Nanobody variants against a bacterial NIPSNAP domain-containing protein

The target is a bacterial NIPSNAP domain-containing protein.

Target sequence: MAFYELRKYKIRRGKMNDWLKLMEGEIIPFQVSRGMVITASFRGENDDSVYIWMRRFNSEKERERLYKAVYEHPQWVNEIAPRVGKLIHREKIEVQRVIPTKKSTTQ

Starting nanobody, numbered sequentially along the chain: QLQLVESGGGLVQAGGSLRLSCTASGFTFEMGWFRQGPGKEREFVASIFRSGSSINYADSVKGRFTISRDNAKNTLYLQMNSLKSEDTAVYYCAAIKYSDRDDISDENLYDYWGKGTRVTVSS

In silico complex, binder last:
């Protein structure tokens, strides 16, 4: 029943370092503090617009609960979300739902 | 899931005013208005964040239309003044539930859409 969101973001020109500072300094700690499991965080090797990250959920019910706990929270709505839009192209976010294969080292 | 219901459309004379409403069944981060005129593609009209920040308008409606929302009522408004015949369209309410995009198609930025309300501006 566990599944992952594979999330790909397009970062605005010249904003990758600012994005990583926000993402790793504030977003990831906040989401983890609310119970989210963030399993991967990558930037493009030669493409400074590419950011890829993954979250794990035990069920759709858990995903819905954690989304509410994070994205309805005043800290997210009023403080974090407005800053995200200045750093990424929100309209170009891509999300794929994936499940681990039998021999994946990530279960 | 999240449902959006528009109201307030109707027939109005050019130069007149109309207020559209859209009630959401739950939490939304961003809401917007789109419209589709006869024989035209659907186009952006206005958008607003839940915090009341990041208000955007299409150039064609700036200064005439005002977007607002009442978060206690989960309701989005569009005040349309100085209406012109070219404002005739079906007006759609649209929403992004969470700022972090959900599992959606790529066809539009917005994940949830109302059925629309018709506005006809007569000369």
């Amino acid at each position: 029943m566990a599944f992952y969101e594979l999330r790909k973001y397009k970062i605005r020109r010249g904003k990758m370092n600012d994005w990583l500072k926000l993402m790793e300094g504030e977003i990831i700690p906040f989401q983890v503090s609310r119970g989210m499991v963030i399993t991967a965080s990558f930037r493009g090797e030669n493409d400074d617009s590419v950011y890829i990250w993954m979250r794990r959920f035990n069920s759709e019910k858990e995903r819905e609960r954690l989304y509410k706990a994070v994205y309805e929270h005043p800290q997210w709505v009023n403080e974090i979300a407005p800053r995200v839009g200045k750093l990424i192209h929100r309209e170009k976010i891509e999300v794929q739902r994936v499940i681990p294969t039998k021999k994946s080292t990530t279960q | 899931q999240l449902q959006l219901v528009e109201s307030g459309g109707g027939l109005v004379q050019a130069g007149g005013s109309l207020r559209l409403s859209c009630t959401a069944s739950g939490f939304t981060f961003e809401m917007g208005w789109f419209r589709q005129g006869p024989g035209k593609e659907r186009e952006f009209v206005a958008s607003i964040f839940r915090s009341g920040s990041s208000i955007n308008y299409a150039d064609s409606v700036k200064g005439r239309f005002t977007i607002s929302r009442d978060n206690a009522k989960n309701t989005l408004y569009l005040q349309m003044n100085s209406l012109k015949s070219e404002d005739t369209a079906v007006y759609y309410c649209a929403a992004i539930k969470y700022s972090d995009r959900d599992d959606i198609s790529d066809e539009n930025l917005y994940d949830y859409w109302g059925k629309g309300t018709r506005v006809t501006v007569s000369s």

Nothing here has been measured: all structures and changes in binding are computed predictions.

Q: Can I order D100→W + R101→E without worrying about losing binding?

A: No, predicted binding drops. Neither the starting design nor this variant can be placed reliably on the target, so no contact explains the drop. The starting design remains the parent, on which the next variant is built.

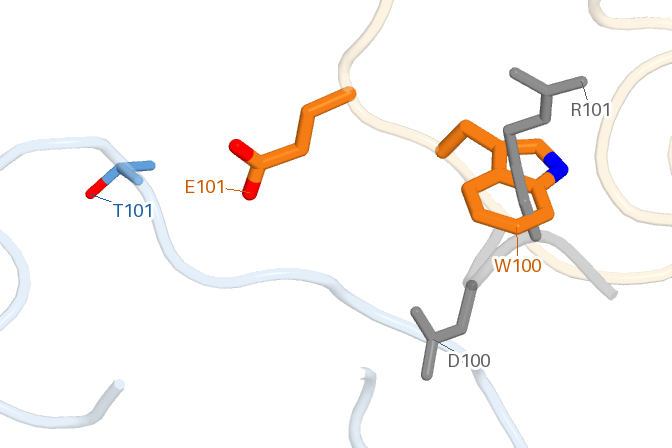
D100→W + R101→E near target T101, with the old binder laid onto the new pose, old side chains gray, new ones orange and target residues blue. Dashes in these pictures mark polar contacts in a single prediction; the text goes by what most predictions agree on, which may be fewer bonds.

Q: Is S99→D + L109→R bad news for binding?

A: No, good news: predicted binding rises greatly, and the nanobody takes up a defined position. Its D99 forms a salt bridge with target R90 and both hydrogen-bonds to and rests against target W76. Binder R109 lies against target E91. Each new charge meets an opposite one, which plausibly helps, though their contributions cannot be separated. This variant becomes the parent.

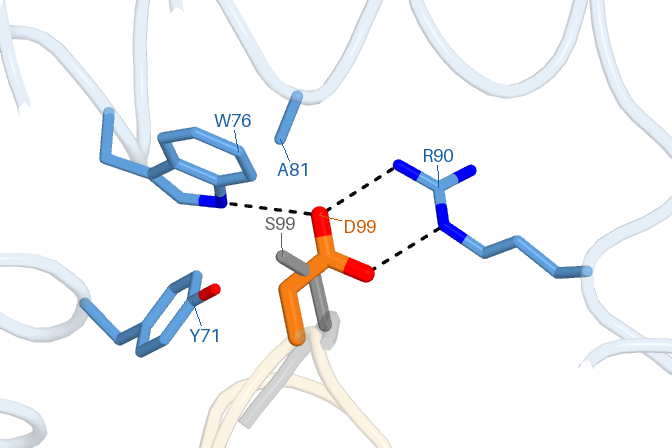
S99→D with target Y71, W76, A81 and R90.

Q: After F27→L + R101→K, how well does the nanobody bind?

A: Far less well than the parent, the model predicts. In the parent, F27 sits against target Y71, E72 and V77, and R101 against target I93; the variant has no reliable placement. Keeping hydrophobicity and charge seems insufficient, so the aromatic ring, the guanidinium group or both may matter. The parent stays.

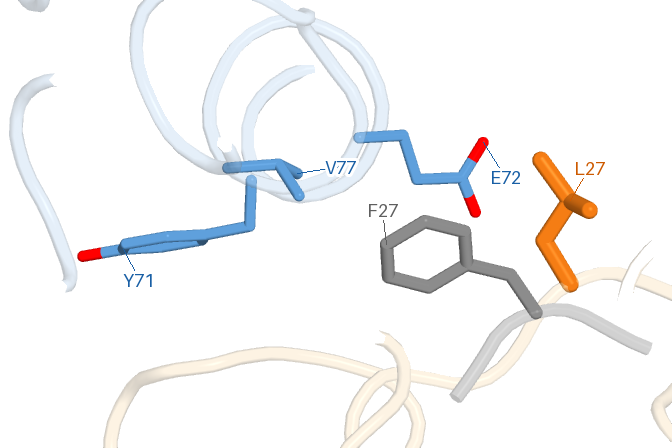
F27→L with target Y71, E72 and V77.

Q: With S54→D + D103→G, would you call the result a stronger or weaker binder?

A: Stronger, by prediction. Neither old residue holds a steady contact. Binder D54 now grazes target P82, and G103 grazes target R90, E91 and I93. Such light contacts explain little, though glycine may help the loop settle. Both substitutions join the parent.

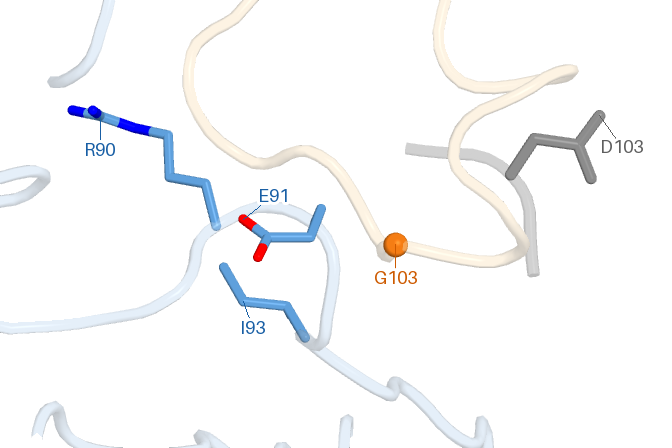
D103→G with target R90, E91 and I93, the old binder laid onto the new pose.

Q: Can I order F27→R + R50→W and expect to keep binding?

A: No, predicted binding falls steeply. The parent's F27 meets target Y71, E72 and V77, and its R50 also meets V77, whereas the variant finds no dependable position. Arginine may suit the ring's partly nonpolar site poorly, or tryptophan may be too bulky. Neither is kept.

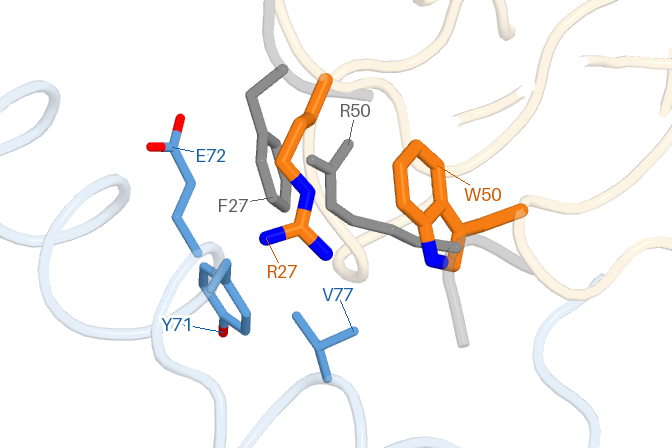
F27→R + R50→W with target Y71, E72 and V77.

Q: Frankly, is D99→G + D106→L bad news for binding?

A: Yes, modelled binding suffers badly, and the placement becomes uncertain. Glycine has no side chain to reproduce binder D99's bonds to target W76 and R90. Binder D106 has no steady contact in the parent, making the loss of D99 the likelier cause. The parent is unchanged.

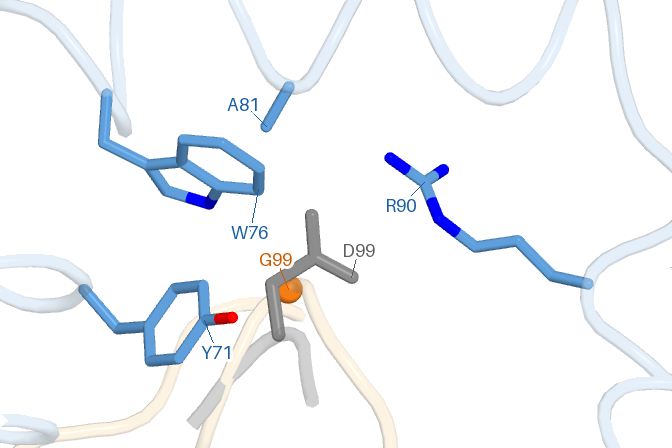
D99→G with target Y71, W76, A81 and R90.

Q: After R50→Y + R109→Y, how well does the nanobody bind?

A: Less well than the parent, as computed. Binder Y50 leans on target V77 just as arginine does, but Y109 loses R109's faint touch on target R90. These small changes do not explain the drop, although removing two positive charges may contribute. The parent stays.

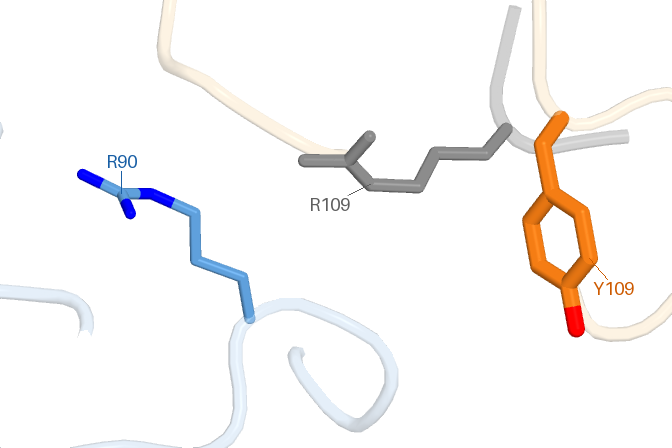
R109→Y with target R90.

Q: Would F49→E + Y98→V make a stronger or weaker binder?

A: Much weaker, the model predicts. The parent's F49 lies against target R90, while its Y98 nestles among target Y67, K68, Y71 and E72 and hydrogen-bonds to E72. The variant cannot be placed with confidence. Valine lacks tyrosine's reach and hydroxyl, a plausible cause, though losing F49 may also count. Both substitutions are dropped.

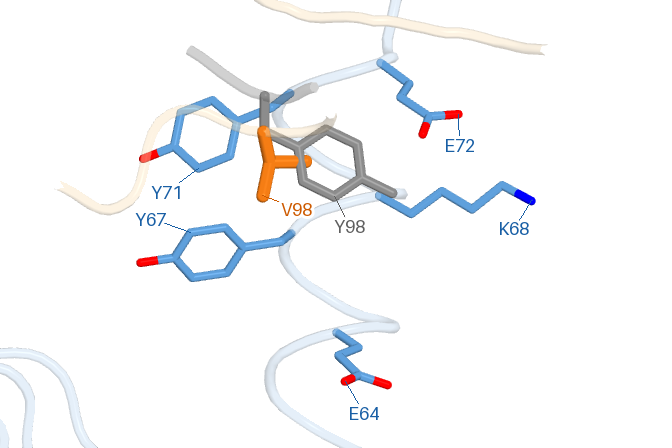
Y98→V with target Y67, K68, Y71 and E72.

Q: Can I order S51→D + D100→G without worrying about binding?

A: No, binding is expected to drop. Binder G100 keeps the backbone hydrogen bond to target R7 but loses aspartate's contacts with target Y67 and Y71, suggesting that the side chain matters. Binder D51 only brushes target P82. Elsewhere, binder F29 gains target R90 and D99 gains target Y71, while R50 leaves target V77. The parent stands.

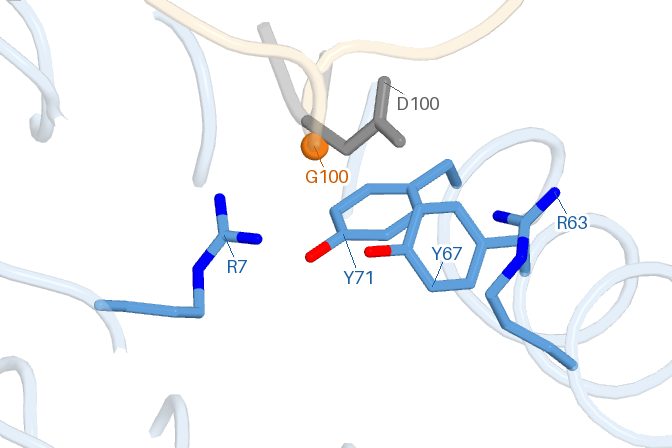
D100→G with target R7, R63, Y67 and Y71.

Q: Is S53→H + D100→I bad news for binding?

A: Yes, predicted binding suffers greatly. Binder H53 loses serine's light touch on target P82. Binder I100 meets target Y71 and I93 but gives up Y67 and the backbone bond to R7. The nanobody shifts, gaining backbone bonds through D99 and R101, while its F27, F49 and Y98 each lose a contact. A branched hydrophobic residue may fit position 100 poorly. The parent stays.

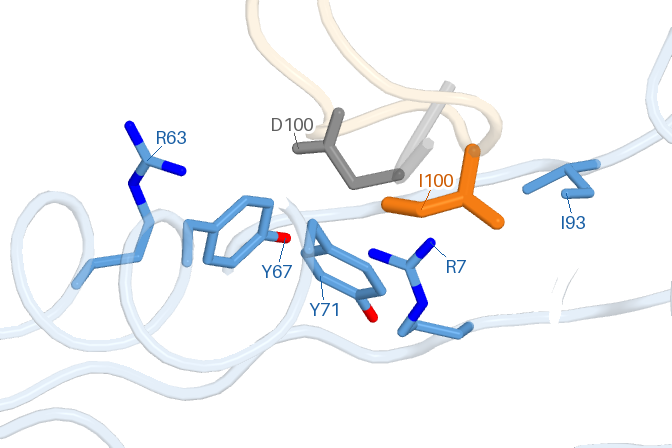
D100→I with target R7, Y67, Y71 and I93.

Q: After S51→A + R109→N, how well does the nanobody bind?

A: Far less well, by prediction. Binder A51 still skims target V77 and N78 but no longer P82, and position 109 trades a faint contact with target R90 for one with E91. The contacts do not account for so large a loss. Neither substitution is kept.

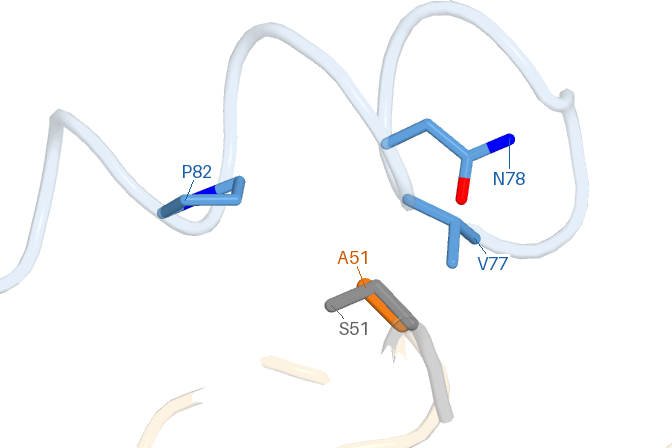
S51→A with target V77, N78 and P82.

Q: With S51→A + R109→Q, is the binder stronger or weaker?

A: Much weaker than the parent, as modelled. Binder A51 only grazes target V77, and Q109 holds no steady contact. Binder D100 loses target Y71, while D102 meets target R90 and comes near E91, a like charge. This variant and the previous one both remove the serine hydroxyl and the arginine charge, so either loss could be responsible. The parent stays.

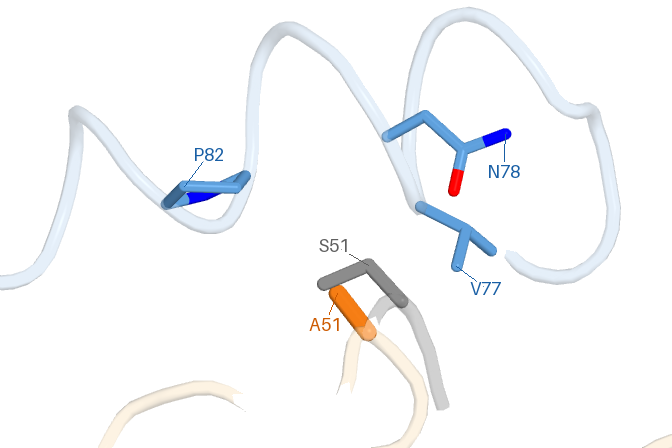
S51→A with target V77, N78 and P82.

Q: Can I order F27→Y + S51→W and expect to keep binding?

A: No, predicted binding drops sharply. Binder Y27 only skims target Y71 and V77, where phenylalanine sits closely against these and E72. Binder W51 gains contact with target A81, P82 and R90, but F29 moves from target A81 to R90 and R50 leaves target V77. The added bulk may unsettle neighbouring residues. The parent is unchanged.

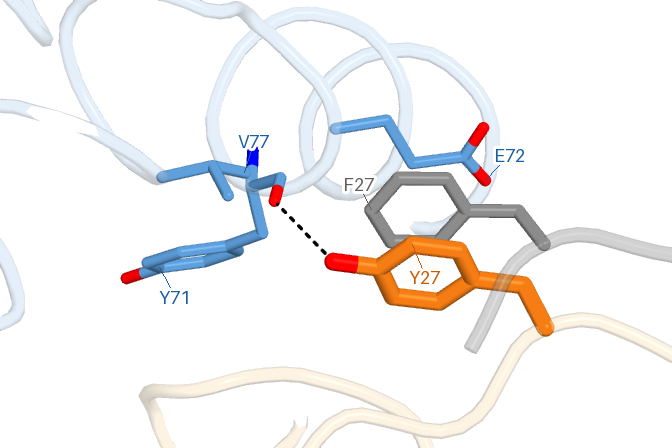
F27→Y with target Y71, E72 and V77.

Q: Frankly, is D102→G + I104→G bad news for binding?

A: No, good news: predicted binding rises. Binder D102 only brushes target I93, E94 and V95, whereas G102 makes a backbone-to-backbone hydrogen bond with target R90. Binder position 104 has no steady contact either way. Binder F29 gains target R90, R101 gains target I93, and R109 hydrogen-bonds to the backbone of target E91. In exchange, binder F27, F29 and R50 lose target Y71, A81 and V77, respectively. The glycines may let the loop bend closer to the target backbone. This variant becomes the parent.

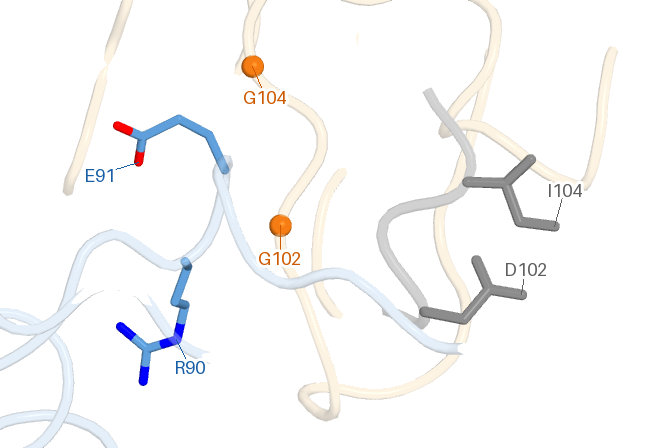
D102→G + I104→G with target R90 and E91, the old binder laid onto the new pose.

Q: After F29→Y + R109→H, how well does the nanobody bind?

A: Far less well, the model predicts. Binder Y29 loses phenylalanine's contact with target R90. The parent's R109 hydrogen-bonds to the backbone of target E91 and I93, while histidine, perhaps too short, merely grazes E91. Binder Y98 also loses its hydrogen bond to target E72, and D100 no longer rests against target R7. The parent stays.

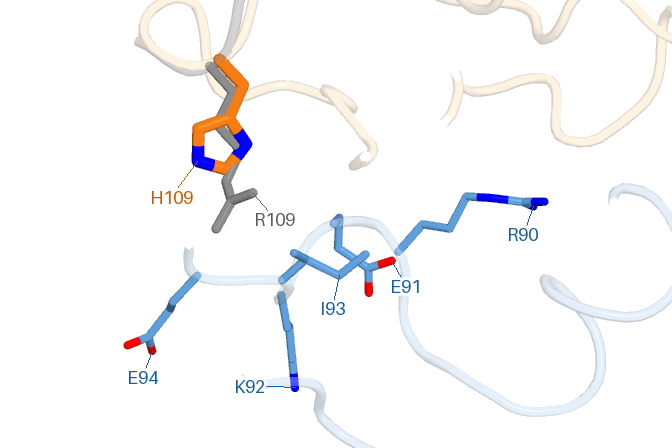
R109→H with target R90 through E94.

Q: Would Y98→A + G102→R make a stronger or weaker binder?

A: Much weaker, as computed. Binder A98 retains only a trace of contact with target Y71, and R102 loses the backbone bond to target R90. The nanobody shifts: its G103 gains a backbone bond with target I93, but its D100 loses a salt bridge with target R7. Both variants lacking Y98 fare poorly, suggesting that it is an anchor, though neither changes it alone. The parent is kept.

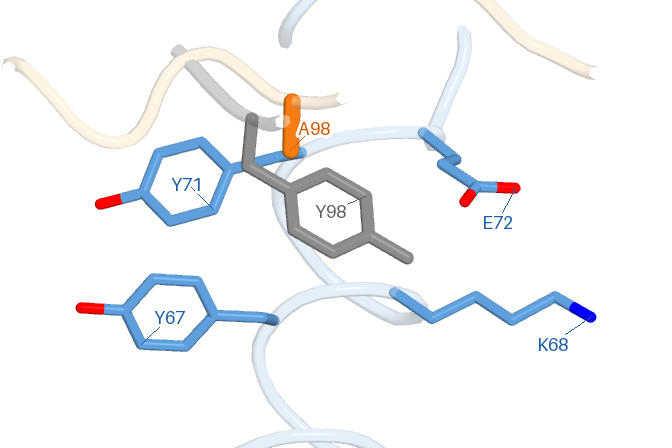
Y98→A with target Y67, K68, Y71 and E72.

The best design overall carries S54→D + S99→D + D102→G + D103→G + I104→G + L109→R. It is predicted to bind far better than the start, with a confidently modelled interface.

Final sequence: QLQLVESGGGLVQAGGSLRLSCTASGFTFEMGWFRQGPGKEREFVASIFRSGSDINYADSVKGRFTISRDNAKNTLYLQMNSLKSEDTAVYYCAAIKYDDRGGGSDENRYDYWGKGTRVTVSS

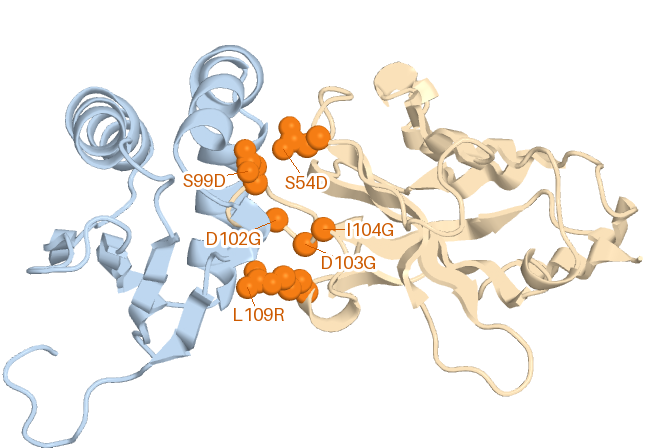
The whole final complex, with the target pale blue, the binder pale orange and side chains that differ from the start as orange spheres.

Against this target, the predictions favor an interface carried by binder positions 98 to 102. Tyrosine at 98 covers target Y67, K68, Y71 and E72. Aspartate at 99 pairs with target W76 and R90, and aspartate at 100 engages target R7, Y67 and Y71, despite the like charge of target E5 nearby. Arginine at 101 rests on target I93, and glycines at 102 to 104 appear to allow backbone pairing with target R90.

Around this core, the predictions favor arginine at binder 109, reaching the backbone of target E91 and I93, and phenylalanines at binder 27, 29 and 49, the first against target E72 and the others against target R90. They argue against shrinking binder Y98, removing the carboxylates at 99 and 100, or replacing S51, R109 or those phenylalanines, even with similar residues. Because the substitutions all come in pairs, each preference at a single position remains an inference.